# A two-helix minibinder against a Strongyloidea Focal_AT domain

A tyrosine stands among leucine and isoleucine side chains on a helical face of the target, a Focal_AT domain-containing protein from Strongyloidea. The sequence used here may be only one domain of that protein. The starting binder, 65 residues long, laid two helices across this face and reached a neighbouring loop. All structures and effects described here come from computational prediction, and real binding may differ.

Target sequence: MIPQTGESYDKAIAQLKSQYQEPIRIITQMIKKLKSMKQCPNDYRSLRNNLNDIQAMLATLEKQGEIVNTTNMRTMVLETFSKEIQDEMAKKEFDSGSLWSMTNLLDNLSTAIRRKEHVDNRRDPVQGEPQIFSINVTVVSNL

Starting binder: SADEDEERLRELKAWLADLKELKQFKLAALGSATPEQRRRLEEAIEMIEAVRPAVIREYRRRRRQ

Computed backbone of the complex, before any changes:
């Protein structure tokens, strides 16, 4: 007697695991994380860190073959940002006259965050400013 | 071993939960899909539906052991 049932099925399930389980687990974990992320604070550093995290997560999803440029995904991404940024993105998208791709959304988020850094540095010039070595030169004014 | 069998059952249940969640996520994406996105989403949903019965059968088989 040569039983084939349990052993043949275990081999088939192992093939399914090797082909599908790891990518599905990675994708599902990223989606769960996106859904669970709280709205980040509206300061420059929090917004920049959040954008970096989002871009890394989207890169991971794209590596696994997931379609990221969907309305559902863009909504989940946008909802992780401060309400102020969300309102700004909604206004910019409306003014653009077209529906944004994920790339457009991320570019506009990056621009808004850089603008926020500029504004914050004017109020608090120590915040987020890199140390730059400079050679003092004679200041020429009105000449 | 009994510990290994319990771990495999937990793994299969987690896999079934992941398949269900991923299917729901892809179904939600269909509402705004372009024709190309729709084709890819439908292919992914078909794959999930093809894999899911095999995982259910394995879960039931191990549970009876």
């Amino acid at each position: 007697m040569i039983p084939q049932t349990g052993e043949s099925y275990d081999k088939a399930i192992a093939q399914l695991k090797s082909q599908y389980q790891e990518p599905i687990r990675i994708i599902t974990q990223m989606i769960k994380k996106l859904k669970s992320m709280k709205q980040c604070p509206n300061d420059y550093r929090s917004l920049r860190n959040n954008l970096n995290d989002i871009q890394a997560m989207l890169a991971t999803l794209e590596k696994q073959g997931e379609i990221v440029n969907t309305t559902n995904m863009r909504t989940m991404v946008l909802e992780t940002f401060s309400k102020e940024i969300q309102d700004e993105m909604a206004k910019k998208e409306f003014d653009s006259g077209s529906l944004w791709s994920m790339t457009n959304l991320l570019d506009n988020l990056s621009t808004a965050i850089r603008r926020k850094e500029h504004v914050d540095n004017r109020r608090d010039p120590v915040q987020g400013e890199p140390q730059i070595f400079s050679i003092n030169v004679t200041v020429v004014s009105n000449l | 071993s009994a510990d290994e069998d319990e771990e495999r059952l937990r793994e299969l249940k987690a896999w079934l939960a992941d398949l269900k969640e991923l299917k729901q996520f892809k179904l939600a994406a269909l509402g705004s899909a372009t024709p190309e996105q729709r084709r890819r989403l439908e292919e992914a949903i078909e794959m999930i539906e093809a894999v899911r019965p095999a995982v259910i059968r394995e879960y039931r088989r191990r549970r009876r052991q």

Each candidate was made from the best design so far, called the parent, and compared with it.

## The target's helical face

The first candidate carried W15Q. In binder helix 1, W15 lay against the target's I13, L16, K17 and Q21. The change was predicted to be harmless, and the parent was kept. Q15 touched and hydrogen-bonded to target Y9, while binder R8 and L12 also reached Y9 and binder D18 met target I24. Binder F25 lost target M76. The new contacts may have made up for the loss of the broad indole ring.

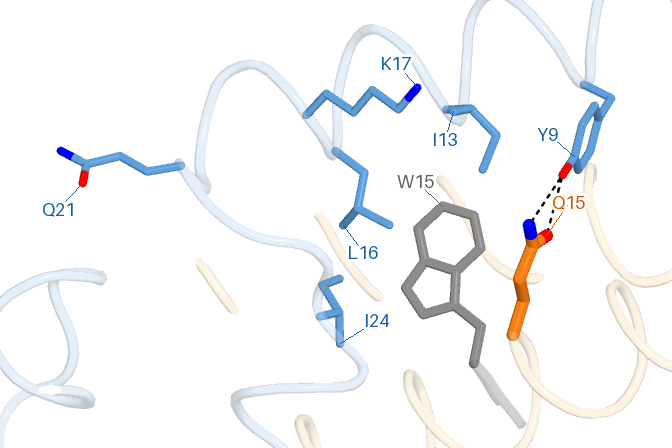
Binder W15Q with target Y9, I13, L16, K17, Q21 and I24, showing the old side chain in gray, the new one in orange and the target's residues in blue. Each close-up shows one of several predicted models, with close polar atoms joined by dashes; a bond that most other predictions lack is treated as absent in the text.

M47I altered a methionine in binder helix 2 that rested on target Y20. The prediction was neutral, so M47 stayed. Isoleucine still met the tyrosine, although binder W15 lost touch with target I13. Either hydrophobic side chain, flexible or branched, seemed able to cover the ring.

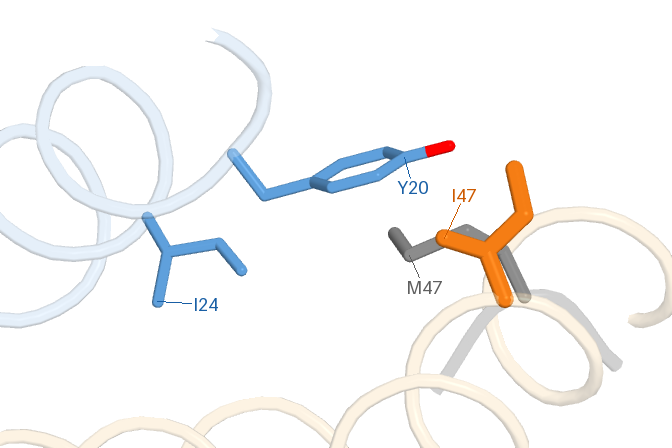
Binder M47I with target Y20 and I24.

Farther along helix 2 came E58Q. The binder's glutamate touched target I13 and sat near the like charge of target D10. This too was predicted to be harmless, and it was not adopted. Q58 kept I13, hydrogen-bonded to D10, and met target Y9 through both packing and a backbone hydrogen bond. Trading a repulsion for a hydrogen bond looked favorable, and the contacts did not explain the lack of a gain.

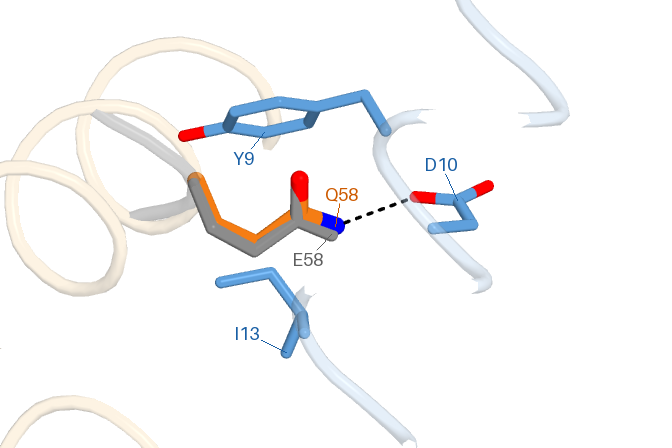
Binder E58Q with target Y9, D10 and I13.

L22Y+F25A changed neighbouring turns of helix 1. Binder L22 had touched target I24, and binder F25 had nestled among target I31, M73 and M76. Together the changes were predicted to be very harmful, and the parent stood. The model could no longer place the binder with confidence. Tyrosine may have crowded the leucine's space, and alanine may have left a hydrophobic patch uncovered, but this candidate could not separate the two.

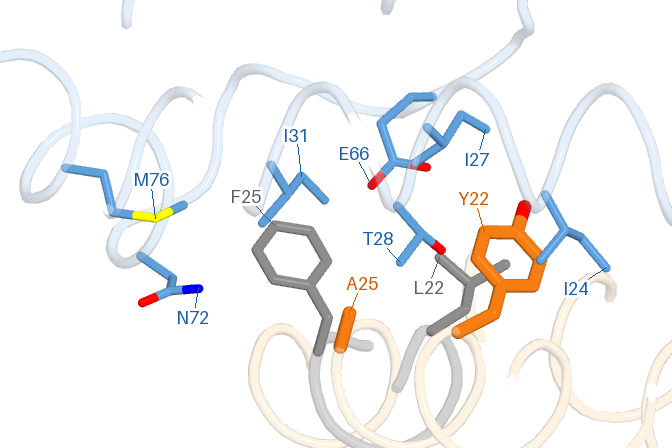
Binder L22Y+F25A with target I24, I27, T28, I31, E66, N72 and M76.

## The loop and the edges of the site

R40Q replaced a helix 2 arginine that leaned on target I67 and hydrogen-bonded to the backbone of target G65. In the model the change was harmless, leaving the parent in place. Q40 held on to I67 without the hydrogen bond, and binder W15 slipped off target I13. The arginine's charge and its bond to G65 therefore appeared dispensable.

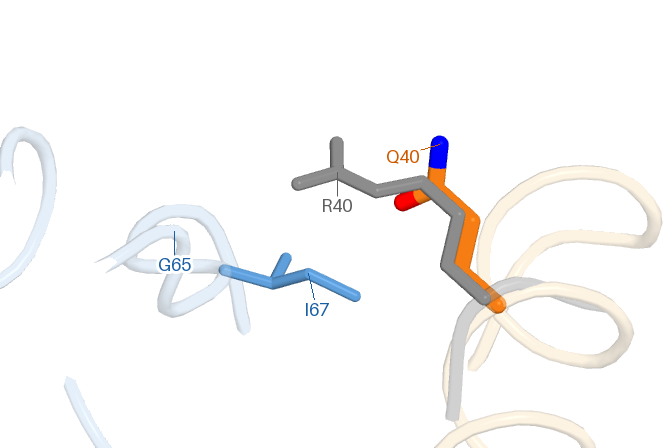
Binder R40Q with target G65 and I67.

Near the far end of helix 2, R57S shortened a side chain that only grazed target Y9. No real difference was predicted, and R57 was retained. The serine hydrogen-bonded to Y9, while the contact between binder W15 and target I13 disappeared. A hydrogen bond at the rim may be worth little because water can satisfy the same groups.

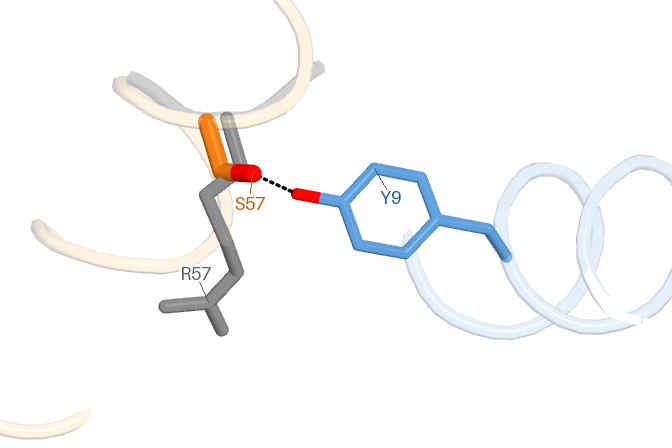
Binder R57S with target Y9.

Q37R came next. Early in helix 2, binder Q37 touched target I67 and hydrogen-bonded to the backbone of target N69. Arginine here was predicted to be severely harmful and was discarded. No dependable arrangement of the complex emerged. The longer side chain may not have fitted against the loop, or its positive charge may have been unwelcome near target R74.

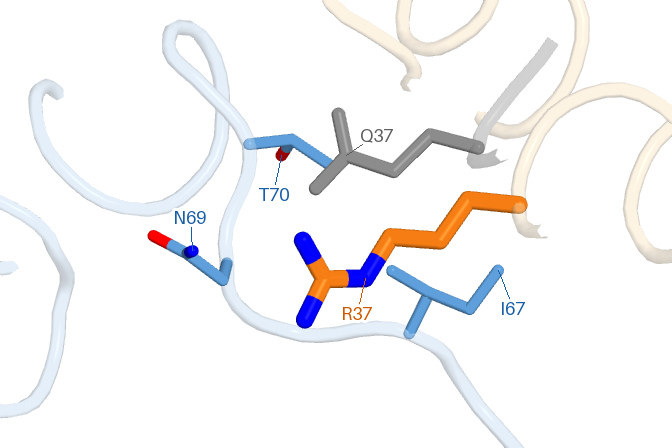
Binder Q37R with target I67, N69 and T70.

E21K reversed a charge in helix 1, where binder E21 lay against target T28 and K32. The predicted effect was harmful, so the glutamate remained. K21 made no lasting contact with the target, and binder W15 again lost target I13. Repulsion from the target's K32 probably turned the new lysine away.

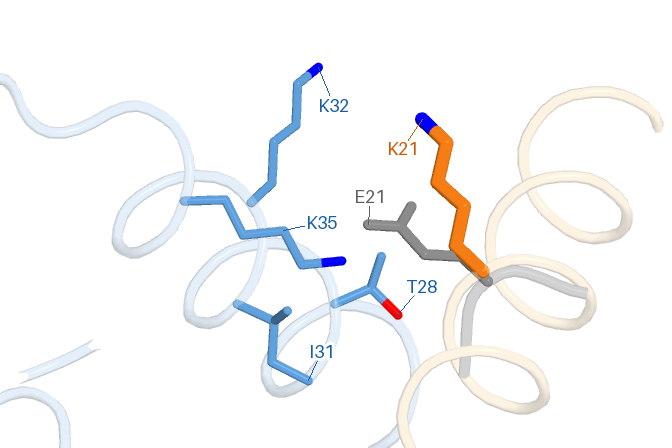
Binder E21K with target T28, I31, K32 and K35.

R57I returned to the binder arginine that brushed target Y9. Isoleucine was predicted to be harmless, and the parent was unchanged. I57 settled against Y9, but binder W15 lost target I13 and binder R40 lost its bond to the target's G65 backbone. With charged, small polar and hydrophobic residues all faring alike, position 57 seemed to contribute little.

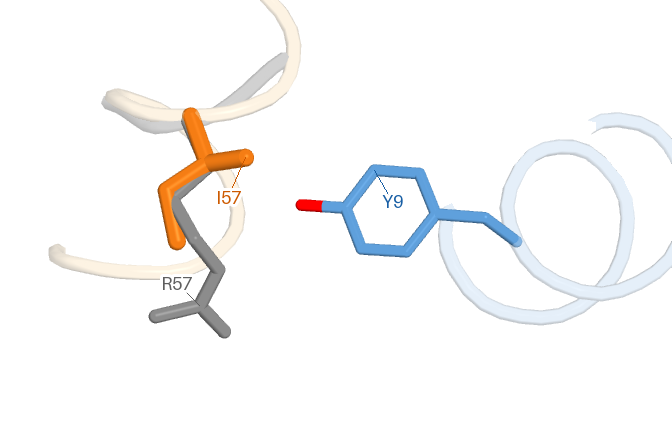
Binder R57I with target Y9.

## Helix 1 and the start of helix 2

F25N put a small amide in place of the binder ring that touched target I31, M73 and M76. This was predicted to be harmful and was not carried forward. The binder's placement became uncertain. Asparagine probably could neither cover these nonpolar side chains nor find good hydrogen-bond partners among them. That reading also fitted L22Y+F25A, which had removed the same ring.

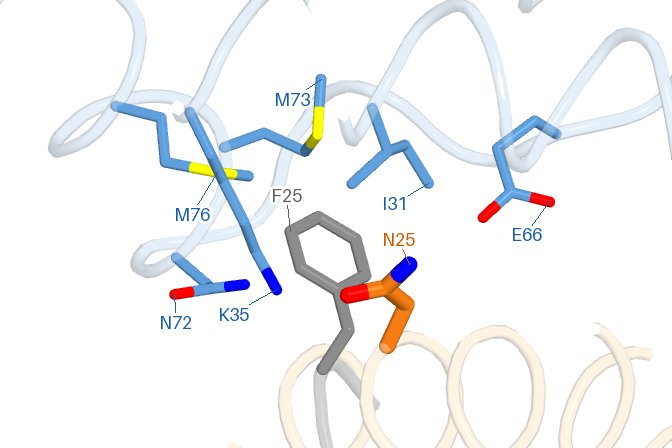
Binder F25N with target I31, K35, E66, N72, M73 and M76.

Q37E gave a negative charge to the binder residue that touched target I67 and bonded to the target's N69 backbone. The change was predicted to be helpful, and this candidate became the parent. E37 shifted to target T70. Binder L19 gained target I24 and binder R61 gained target Y9, while the contacts of binder W15 with target I13 and binder R40 with target G65 were lost. An acid may have suited the surroundings of target R74, consistent with the result for Q37R, though no salt bridge appeared in this candidate.

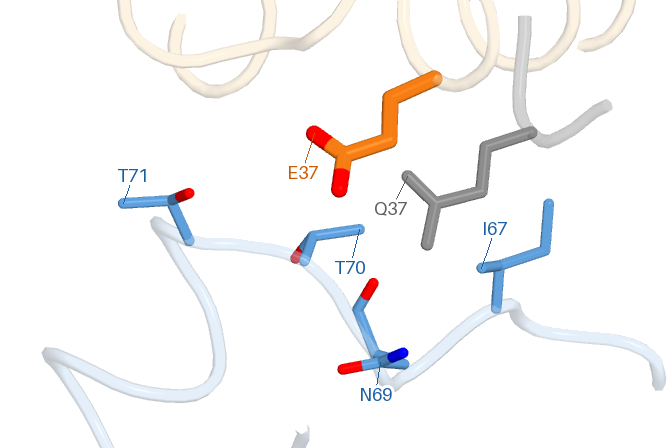
Binder Q37E with target I67, N69, T70 and T71.

E11S was made on that parent. In the starting design, binder E11 in helix 1 had formed a salt bridge with target K17, but by now it only skimmed K17 and Q21 of the target. The prediction was strongly helpful, and the parent now carried E11S+Q37E. S11 made side-chain and backbone hydrogen bonds with target Q21. A short polar residue may have let the helix seat better than a long, poorly engaged acid did. In this design, binder E37 also hydrogen-bonded to target T71 and paired with target R74, so the benefit may have extended across the interface.

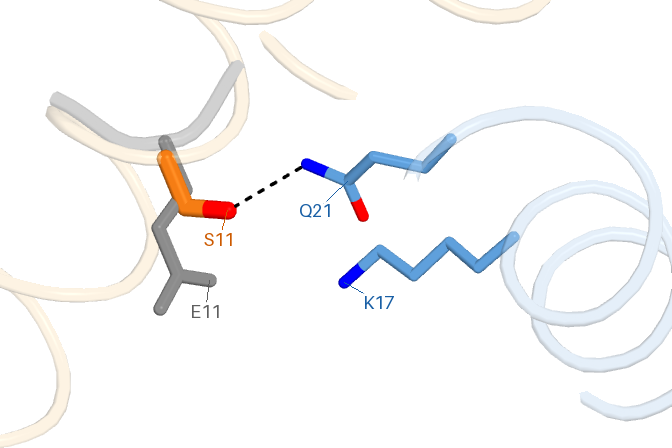
Binder E11S with target K17 and Q21.

## Around target T71 and along both binder helices

E37M+E58A removed acids from both ends of helix 2. Binder E37 had touched target T70 and T71, hydrogen-bonded to the side chain and backbone of T71, and formed the salt bridge with target R74. Binder E58 had bonded to target Y9 and touched target I13. The pair was predicted to be highly harmful and was dropped. The model gave no reliable docking. Neither new side chain could reproduce the old polar bonds, a plausible cause, but the share of each change remained unknown.

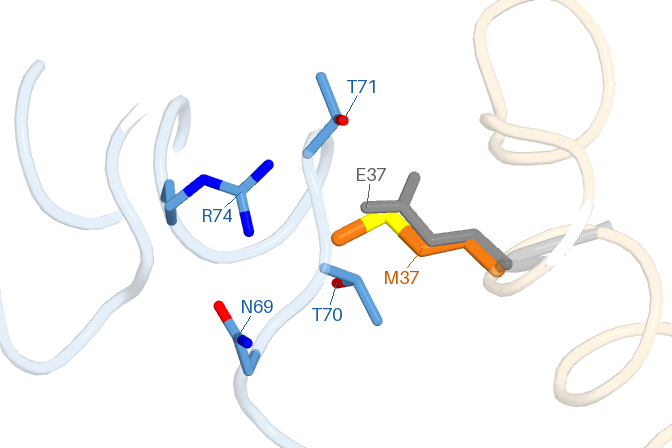
Binder E37M, with the variant laid onto the earlier design's pose, beside target N69, T70, T71 and R74.

A29V enlarged a helix 1 alanine that sat against target N72. Valine was predicted to be very harmful, so A29 stayed. V29 still touched N72, and the contacts alone did not account for so large an effect. A branched side chain may have been too bulky for a close approach, and valine also favors helices less than alanine does.

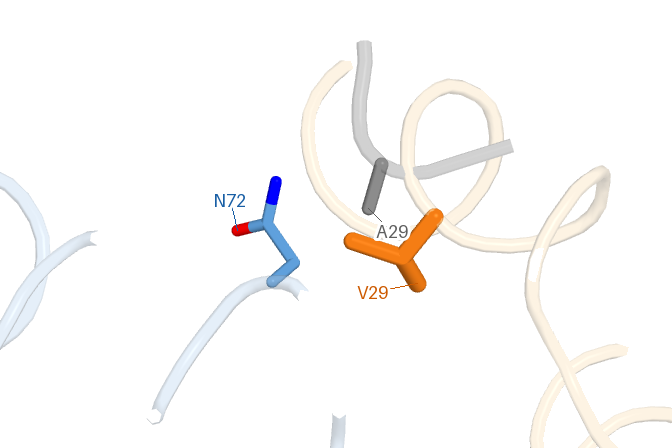
Binder A29V with target N72.

K26A trimmed the helix 1 lysine that formed a salt bridge with target E66. A strongly harmful effect was predicted, and the parent was kept. A26 had no consistent partner on the target. Binder L22 and F25 picked up target I67, while binder R40 left I67 and bonded to the target's N69 backbone. Far away, binder E58 lost target Y9 and I13. The salt bridge may thus have helped to hold the whole binder in register.

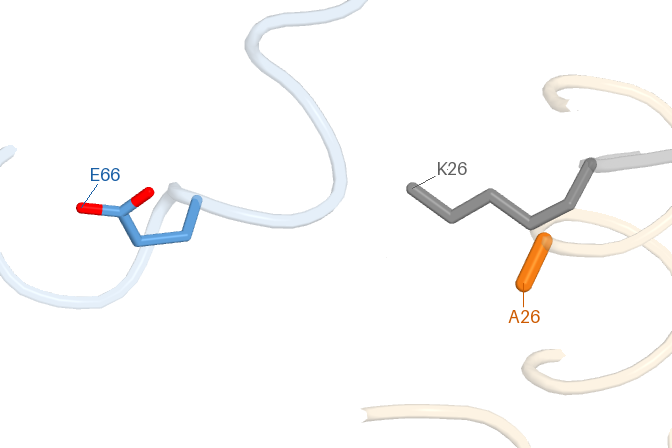
Binder K26A with target E66.

W15Q+E37Q introduced a glutamine into each helix. Binder W15 had lain against target L16, K17 and Q21, and binder E37 had engaged target T70, T71 and R74. The combination was predicted to be severely harmful and was set aside. No trustworthy complex was obtained. Losing the salt bridge to R74 was one possible cause, since W15Q alone had been neutral. However, that earlier test used the starting design, which already had Q37, and the tryptophan may have mattered more in this parent.

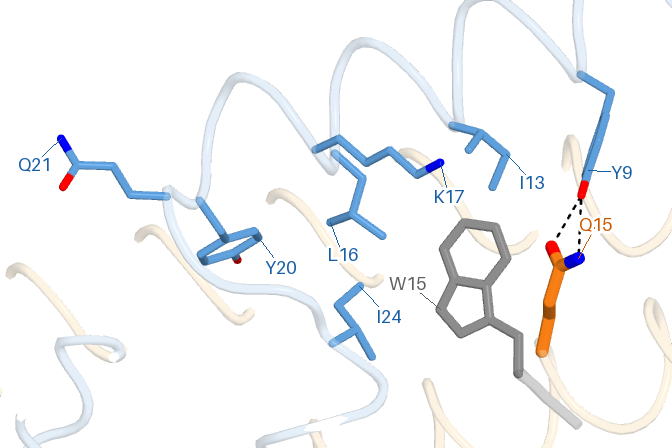
Binder W15Q with target Y9, I13, L16, K17, Y20, Q21 and I24.

S32T+R40H changed two binder residues facing the target's loop region. S32, at the end of helix 1, touched target T71, and R40 in helix 2 touched target I67. Together they were predicted to be helpful, and both were carried forward. T32 kept the contact with T71 and added a backbone hydrogen bond to it, while H40 rested on I67. Threonine's extra methyl group or histidine's compact ring may have improved the fit, but neither change was tested alone.

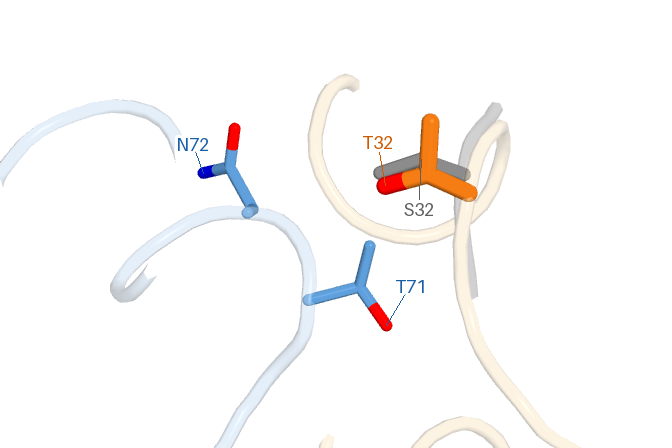
Binder S32T with target T71 and N72.

## The complex and the target's preferences

The best design overall carried E11S+S32T+Q37E+R40H. It was predicted to be far better than the start, and its interface was modelled with confidence.

Final binder: SADEDEERLRSLKAWLADLKELKQFKLAALGTATPEERRHLEEAIEMIEAVRPAVIREYRRRRRQ

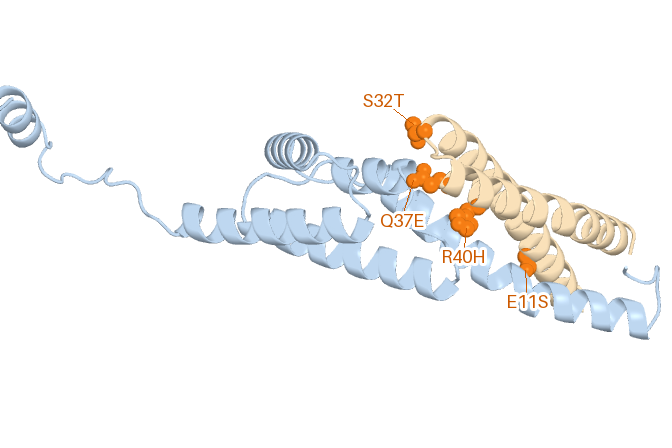
The whole final complex, with the target in pale blue, the binder in pale orange and the side chains that differ from the start as orange spheres.

The predictions favored a hydrophobic middle. Binder F25 covered target I31, M73 and M76, and both candidates lacking this ring fared worse. Binder L19 and L22 met target I24, while binder W15, M47 and V51 surrounded target Y20. Isoleucine was tolerated at binder position 47, but glutamine at 15 was tolerated only in the starting design.

Around that middle, the predictions favored complementary charges: binder K26 opposite target E66, binder E21 opposite target K32, and binder E37 beside target T71 and R74. They also favored small side chains at two binder sites, serine at 11 for hydrogen bonding to target Q21 and alanine at 29 against target N72. Binder T32 and H40 were favored as a pair, against target T71 and I67 respectively. Binder position 57 was permissive, and 58 accepted glutamine in the starting design.

On this evidence, a binder for this site should avoid a positive charge at its positions 21 or 37, a small or polar replacement for its F25, a branched residue in place of its A29, and loss of the lysine that reaches the target's E66.